# Mutating a nanobody against a bacterial carrier domain

The starting design was a 120-residue nanobody (VHH), and its target was a bacterial carrier domain-containing protein, possibly just one domain of a larger chain. The nanobody had no reliably predicted position on the target, so no contacts could be assigned to it. All structures and binding changes described here were computed, and none was confirmed by measurement.

Target sequence: MSIRSTILTQVEQVANEQNRKLATLTDDVVLMDTGLDSLCFAILVARLEDALGFDPFSSADDTNYPVTMGDFIKFYEDAAQ

Starting nanobody: QVQLQESGGGLVQPGGSLRLSCAASGSFSLIMEMGWYRQAPGKQREQVATIYQFGGADYADSVKGRFTISRDNAKNTVYLQMNSLKPEDTAVYYCNALFLLPTKDILESWGQGTQVTVSS

Here is the predicted structure of the unmutated complex.
């Protein structure tokens, strides 16, 4: 399963568990407009670490935080390399 | 484990400006949101502005257009630019943050507060 597919699957699972209605998840949708709140994103990040085996947010030097869904996915894809 | 350090409060004339800073430090994986609350004497603490980790900000209606929250991720620091200050903005301003800890626990933390006084 690709990193993209893993992320999108976890987004849908977290939203469902937290009773959140998701917007259509295109790469250009702004993360805060997806329907996920701050709690959902915390759960998502924790689950992605369990699923992918790494946490790209633990780096203190990263000043280019993701804004869109596409940015978020790329953030993980770049860290996996 | 985590700390929030506020700065930038003070005394200013009506119509003036101040910039508050709040720096986060300690052991955490992610700062999920950071922001500012304020409490005037005899009043309930109220939200002023919140910036979220992945973009976006919320503002209290009373400060929209006058206050701007921004973030410097390299320094784990959030700023509140307060323009066109009014006597009604006089309060102790508290930094607030939600952290995702390395343990996967979520921790809410508050700063000690910084006084902002708007008076002629």

Residues are numbered sequentially along each chain, without an antibody numbering scheme. Each step made one mutation in the parent sequence, meaning the best design up to that point.

## 1. G to L at position 56

The nanobody's G56, in CDR2, had no side chain and no assignable contacts. Our calculations indicated that leucine here disfavored complex formation, and glycine was kept. The variant also lacked a reliable placement, so contacts could not explain the result.

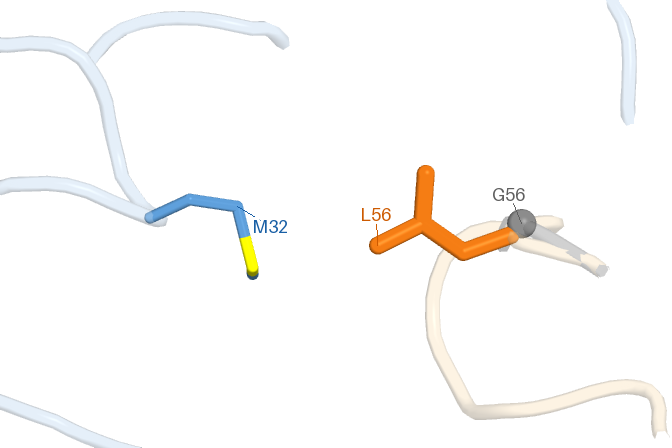
G to L at position 56 near target M32, with the old binder overlaid on the new pose, the old residue in gray, the new in orange and the target's in blue. Throughout, dashed lines are the polar contacts of just the one model drawn; the text goes by what most predictions agree on, which may be fewer bonds.

## 2. M to F at position 32

The nanobody's M32, in CDR1, likewise had no known partners. Benchmarked against the parent sequence, the phenylalanine variant ranked higher for predicted binding and became the new parent. The complex now had a defined arrangement, with F32 lying against the target's helical residues F41, A42 and V45. A rigid, flat ring probably anchored this nonpolar patch better than flexible methionine.

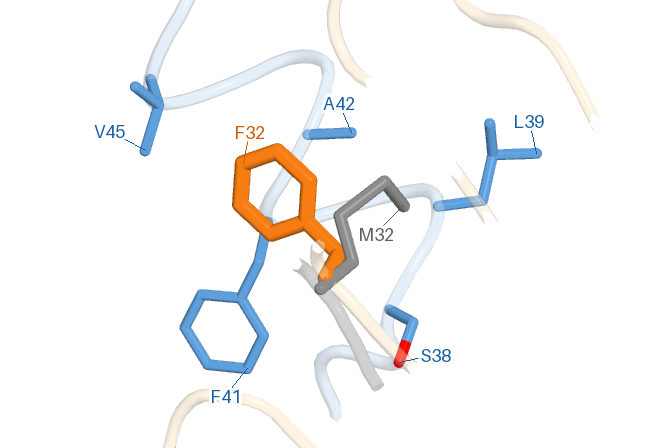
M to F at position 32, with target S38, L39, F41, A42 and V45.

## 3. F to L at position 54

In CDR2, F54 nestled among the target's L31, F41, F57, P66 and F72. Versus the parent sequence, the leucine variant was predicted to be much the weaker binder and was discarded. It could no longer be placed with confidence. Leucine is hydrophobic too, but it probably lacked the size and flat face to fill this aromatic-rich pocket.

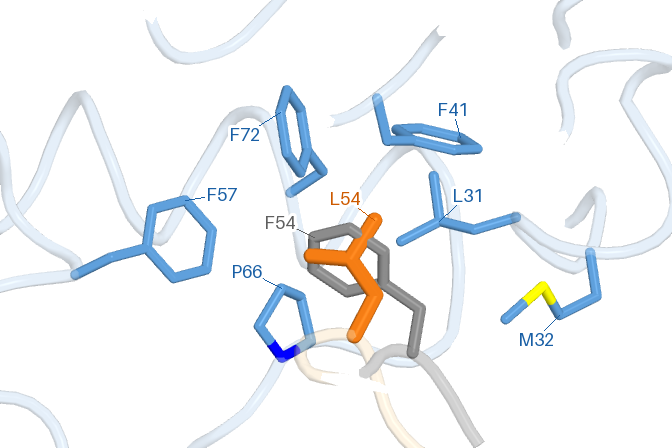
F to L at position 54, with target L31, M32, F41, F57, P66 and F72.

## 4. S to R at position 29

S29, in CDR1, only grazed the target's loop residue D55. Our calculations indicated that arginine favored complex formation, and it was carried forward. R29 formed salt bridges with the target's E49 and D55. Its long, positively charged side chain apparently reached acidic groups that short, neutral serine could make little use of.

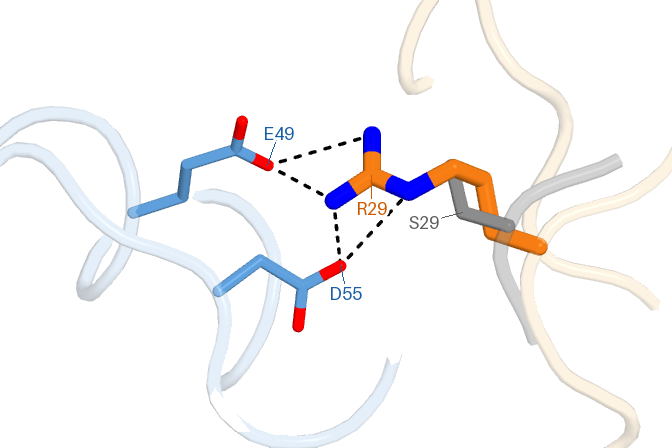
S to R at position 29, with target E49 and D55.

## 5. L to I at position 98

L98, in CDR3, rested against the target's S38. Compared with the parent sequence, the isoleucine variant ranked far lower for predicted binding, so leucine stayed. I98 only brushed S38, although the nanobody's K104 gained a contact with target A46. Isoleucine has the same atoms as leucine but branches nearer the backbone, which may have put its bulk in the wrong place.

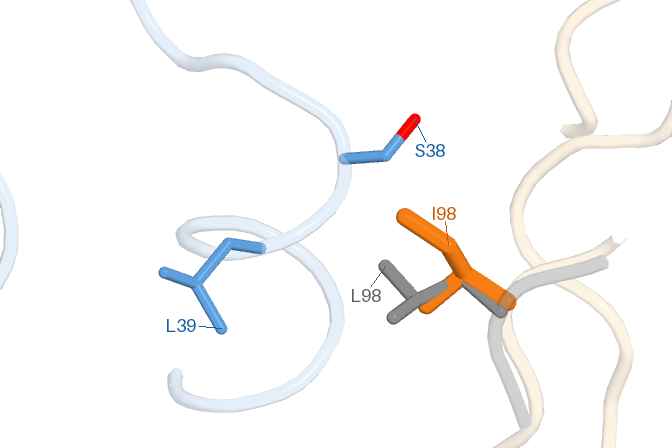
L to I at position 98, with target S38 and L39.

## 6. I to F at position 106

I106, also in CDR3, covered the target's helical residues L39, A42 and I43. The phenylalanine variant was expected to bind far more weakly than the parent sequence and was set aside. No dependable placement emerged for it. The ring may have been a poor match for a surface that suited a compact, branched side chain.

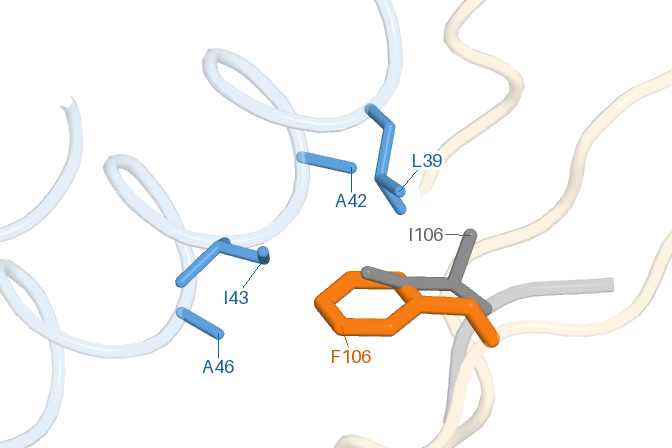
I to F at position 106, with target L39, A42, I43 and A46.

## 7. F to S at position 32

The nanobody's F32 sat on the target's F41, A42 and V45. Our calculations indicated that serine strongly disfavored complex formation, and F32 was retained. S32 made only glancing contact with target S38 and A42. The nanobody's L30 picked up target V45, while L98 lost target S38. A small polar side chain presumably left much of the hydrophobic patch unfilled.

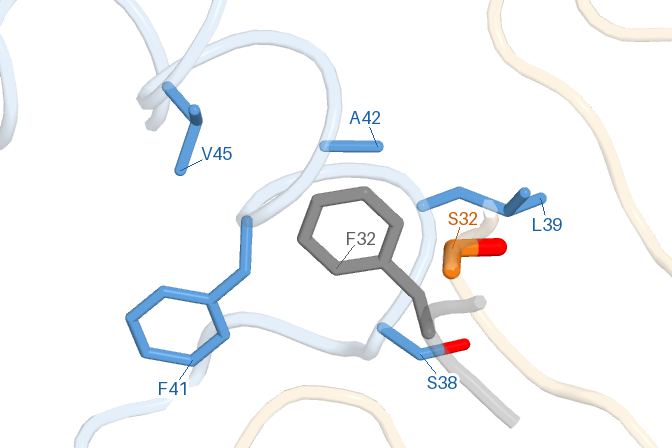
F to S at position 32, with target S38, L39, F41, A42 and V45.

## 8. Q to L at position 53

Q53, in CDR2, leaned on the target's loop residue Y65. Benchmarked against the parent sequence, the leucine variant ranked higher for predicted binding and joined F32 and R29 in the design. L53 touched the same tyrosine, so no new partner accounted for the gain. A nonpolar side chain may simply have suited the ring better, since burying glutamine's amide costs favorable interactions with water.

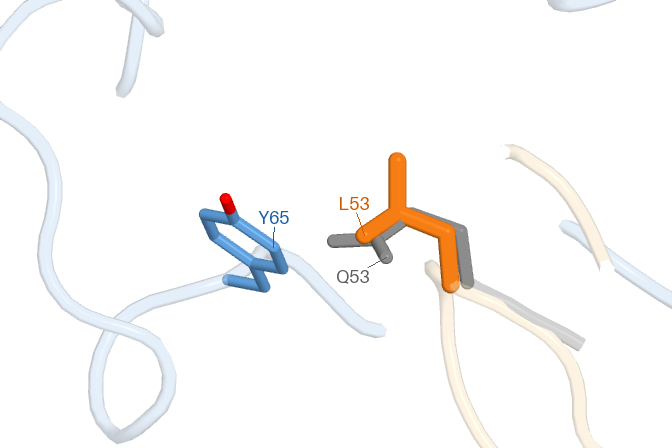
Q to L at position 53, with target Y65.

## 9. I to L at position 106

The nanobody's I106 spanned target L39, A42 and I43. Versus the parent sequence, the leucine variant was predicted to be a much weaker binder and was not kept. L106 reached only A42. Elsewhere, the nanobody's framework residue N73 lost target D62, and L98 lost target L39. Together with the phenylalanine result, this suggested that the site depended on isoleucine's shape as well as its hydrophobicity.

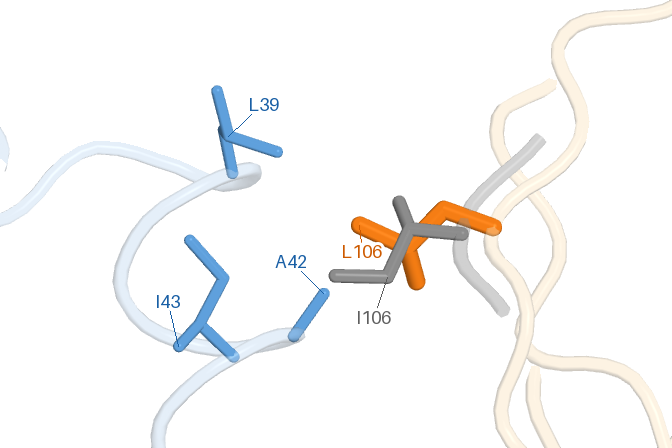
I to L at position 106, with target L39, A42 and I43.

## 10. F to Y at position 54

F54 occupied the pocket lined by target L31, F41, F57, P66 and F72, and tyrosine added a hydroxyl to its ring. Our calculations indicated that this strongly disfavored complex formation, so the parent sequence stood. Y54 kept L31 and F41 and met the target's M32, but lost F57, P66 and F72. The pocket probably offered neither room nor a polar partner for the hydroxyl, displacing the ring.

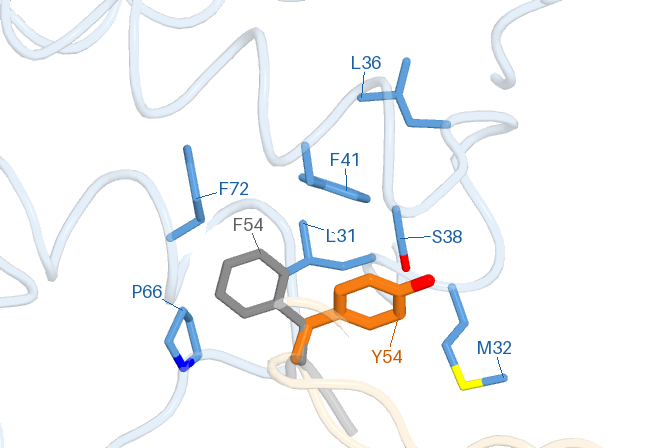
F to Y at position 54, with target L31, M32, L36, S38, F41, P66 and F72.

## 11. E to Y at position 33

E33, in CDR1, lay against the target's S38 and formed a hydrogen bond with it. Set against the parent sequence, the tyrosine variant ranked higher for predicted binding and replaced it. Y33 still touched S38, but the hydrogen bond was gone, as was the contact between the nanobody's L98 and target L39. The contacts therefore did not explain the gain. Removing a negative charge from an interface with an acidic target may have helped.

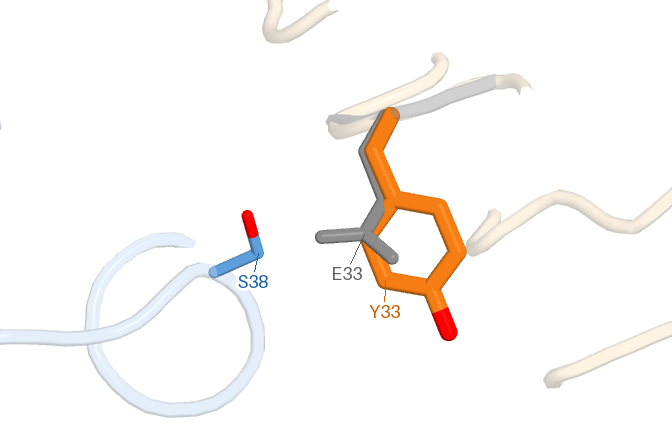
E to Y at position 33, with target S38.

## 12. F to I at position 32

In the updated parent, F32 still met target F41, A42 and V45. The isoleucine variant was expected to be by far the weaker binder and was dropped. I32 lay against target S38, L39 and A42, with a backbone hydrogen bond to S38.

The rest of the interface shifted too. The nanobody's L30, Y52 and F54 gained target V45, S38 and Y65, respectively, while Y33 and L98 lost S38 and I106 lost A42. These new contacts apparently could not make up for losing the ring against F41 and V45.

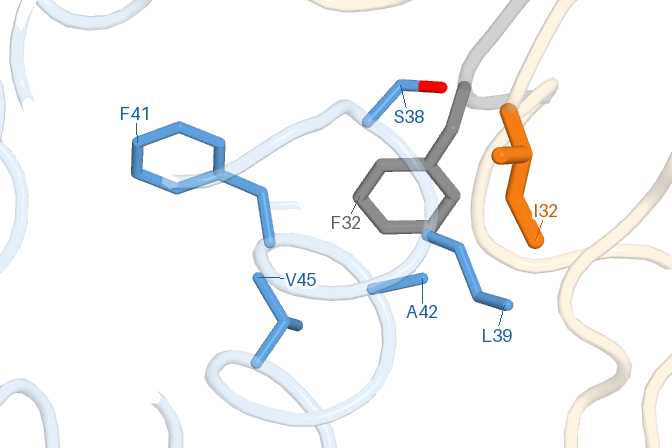
F to I at position 32, with target S38, L39, F41, A42 and V45.

## 13. I to L at position 106

This mutation was now tested in a parent carrying Y33, where I106 still contacted target L39, A42 and I43. Our calculations indicated that leucine strongly disfavored complex formation here as well, and isoleucine remained. L106 again held only A42, and this time the nanobody's L98 lost target S38. Seeing the same loss in both backgrounds strengthened the case that branching mattered.

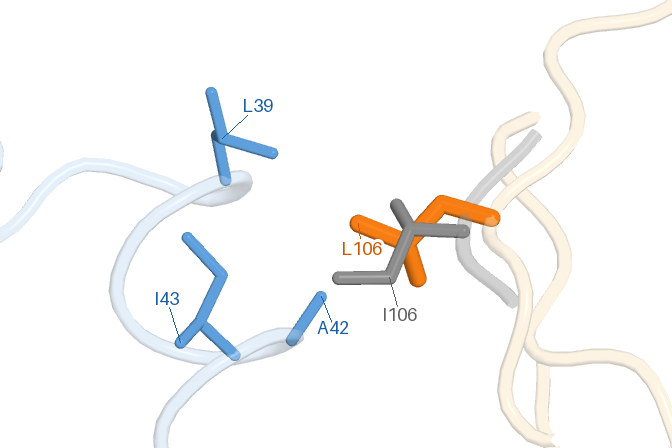
I to L at position 106 in the Y33 background, with target L39, A42 and I43.

## 14. F to H at position 54

Histidine put a smaller, polar ring in place of F54, which contacted target L31, F41, F57, P66 and F72. Benchmarked against the parent sequence, the variant ranked far lower for predicted binding and was discarded. Its position on the target became uncertain. With leucine and tyrosine also disfavored, the pocket seemed to need a ring that was both full-sized and nonpolar.

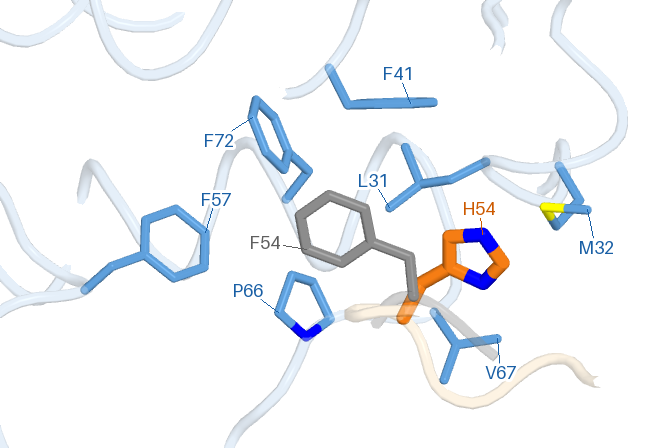
F to H at position 54, with target L31, M32, F41, F57, P66, V67 and F72.

## 15. Y to I at position 52

The nanobody's Y52, in CDR2, rested on the target's M32. Versus the parent sequence, the isoleucine variant was predicted to bind much more weakly, so tyrosine was kept. I52 lost M32 and merely skimmed target S38. Methionine packs well against aromatic rings, and the shorter isoleucine probably could not reach it.

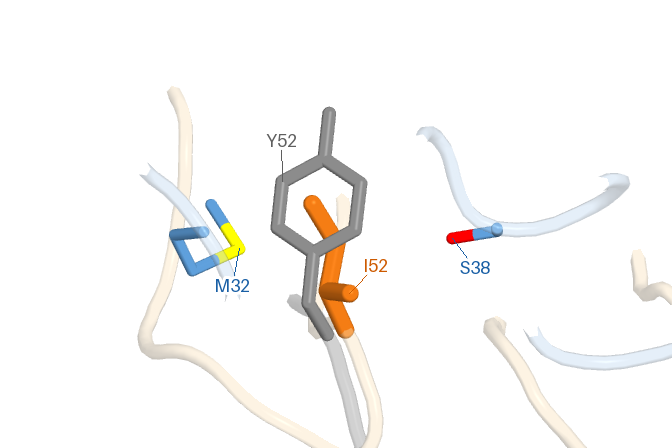
Y to I at position 52, with target M32 and S38.

## 16. F to L at position 32

Leucine replaced the F32 ring that lay across target F41, A42 and V45. Our calculations indicated that it strongly disfavored complex formation, leaving the parent sequence unchanged. L32 touched target S38 and A42, and the nanobody's L30 took up V45. Meanwhile L98, K104 and I106 lost target S38, E49 and A42, respectively. Like serine and isoleucine, leucine missed F41 and V45, suggesting that phenylalanine's breadth helped hold the wider interface in register.

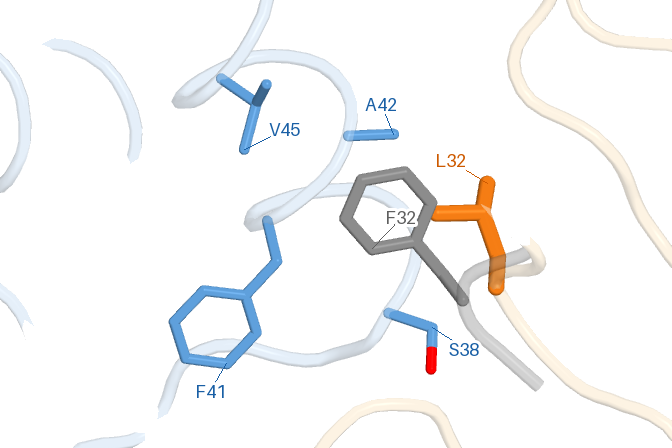
F to L at position 32, with target S38, F41, A42 and V45.

## 17. L to R at position 30

L30, in CDR1, sat against the target's F57. Compared with the parent sequence, the arginine variant ranked lower for predicted binding and was not adopted. R30 kept that contact and added hydrogen bonds to the F57 backbone and to target Y65, so the contacts alone did not explain the decline. Those bonds may not have repaid the cost of partly burying a charge beside aromatic residues.

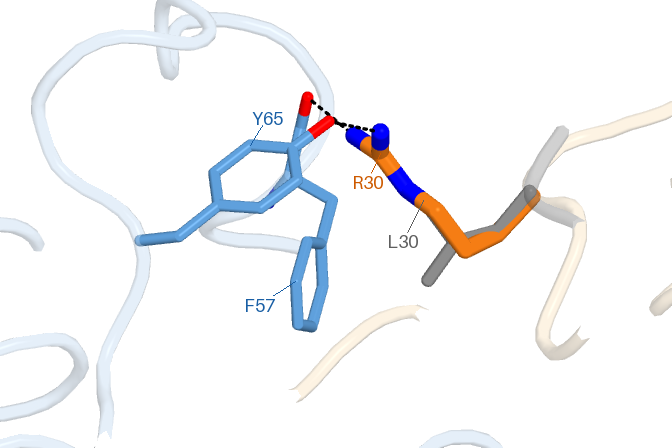
L to R at position 30, with target F57 and Y65.

## The resulting design and what the target favors

The best design came from step 11 and combined S to R at position 29, M to F at 32, E to Y at 33 and Q to L at 53. It ranked far above the starting nanobody for predicted binding, and its interface was modelled with confidence.

Final nanobody: QVQLQESGGGLVQPGGSLRLSCAASGSFRLIFYMGWYRQAPGKQREQVATIYLFGGADYADSVKGRFTISRDNAKNTVYLQMNSLKPEDTAVYYCNALFLLPTKDILESWGQGTQVTVSS

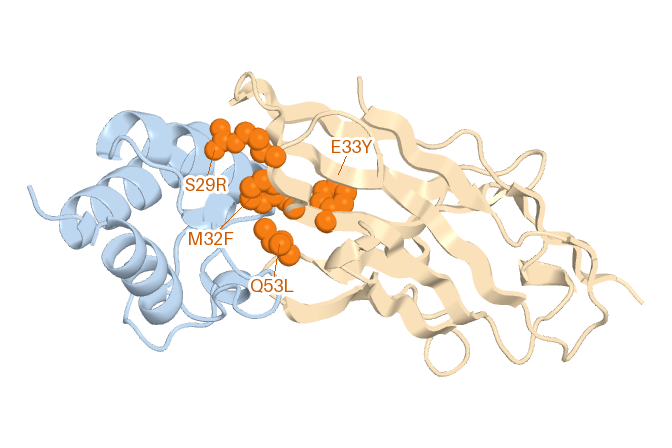
The whole final complex, with the target in pale blue, the binder in pale orange and the side chains that differ from the start as orange spheres.

The predictions favored a hydrophobic core with closely matched shapes. It needed phenylalanine at nanobody position 54 for the pocket of target L31, F41, F57, P66 and F72, phenylalanine at 32 for target F41, A42 and V45, and isoleucine at 106 for target L39, A42 and I43. Around that core, the calculations preferred tyrosine at 52 against target M32, leucine at 53 against Y65, leucine at 30 against F57, and both tyrosine at 33 and leucine at 98 beside S38.

Positive charge was favored where it met acidic partners, as with R29 and target E49 and D55. The nanobody's K104, never mutated, also touched target E49 and formed a salt bridge with D50.

The predictions argued against smaller or more polar residues at 32 and 54, a bulky ring at 106, isoleucine at 52, arginine at 30 and leucine at 56. Even exchanging leucine and isoleucine at 98 or 106 was heavily penalized. On this target, they favored a close nonpolar fit over extra hydrogen bonds.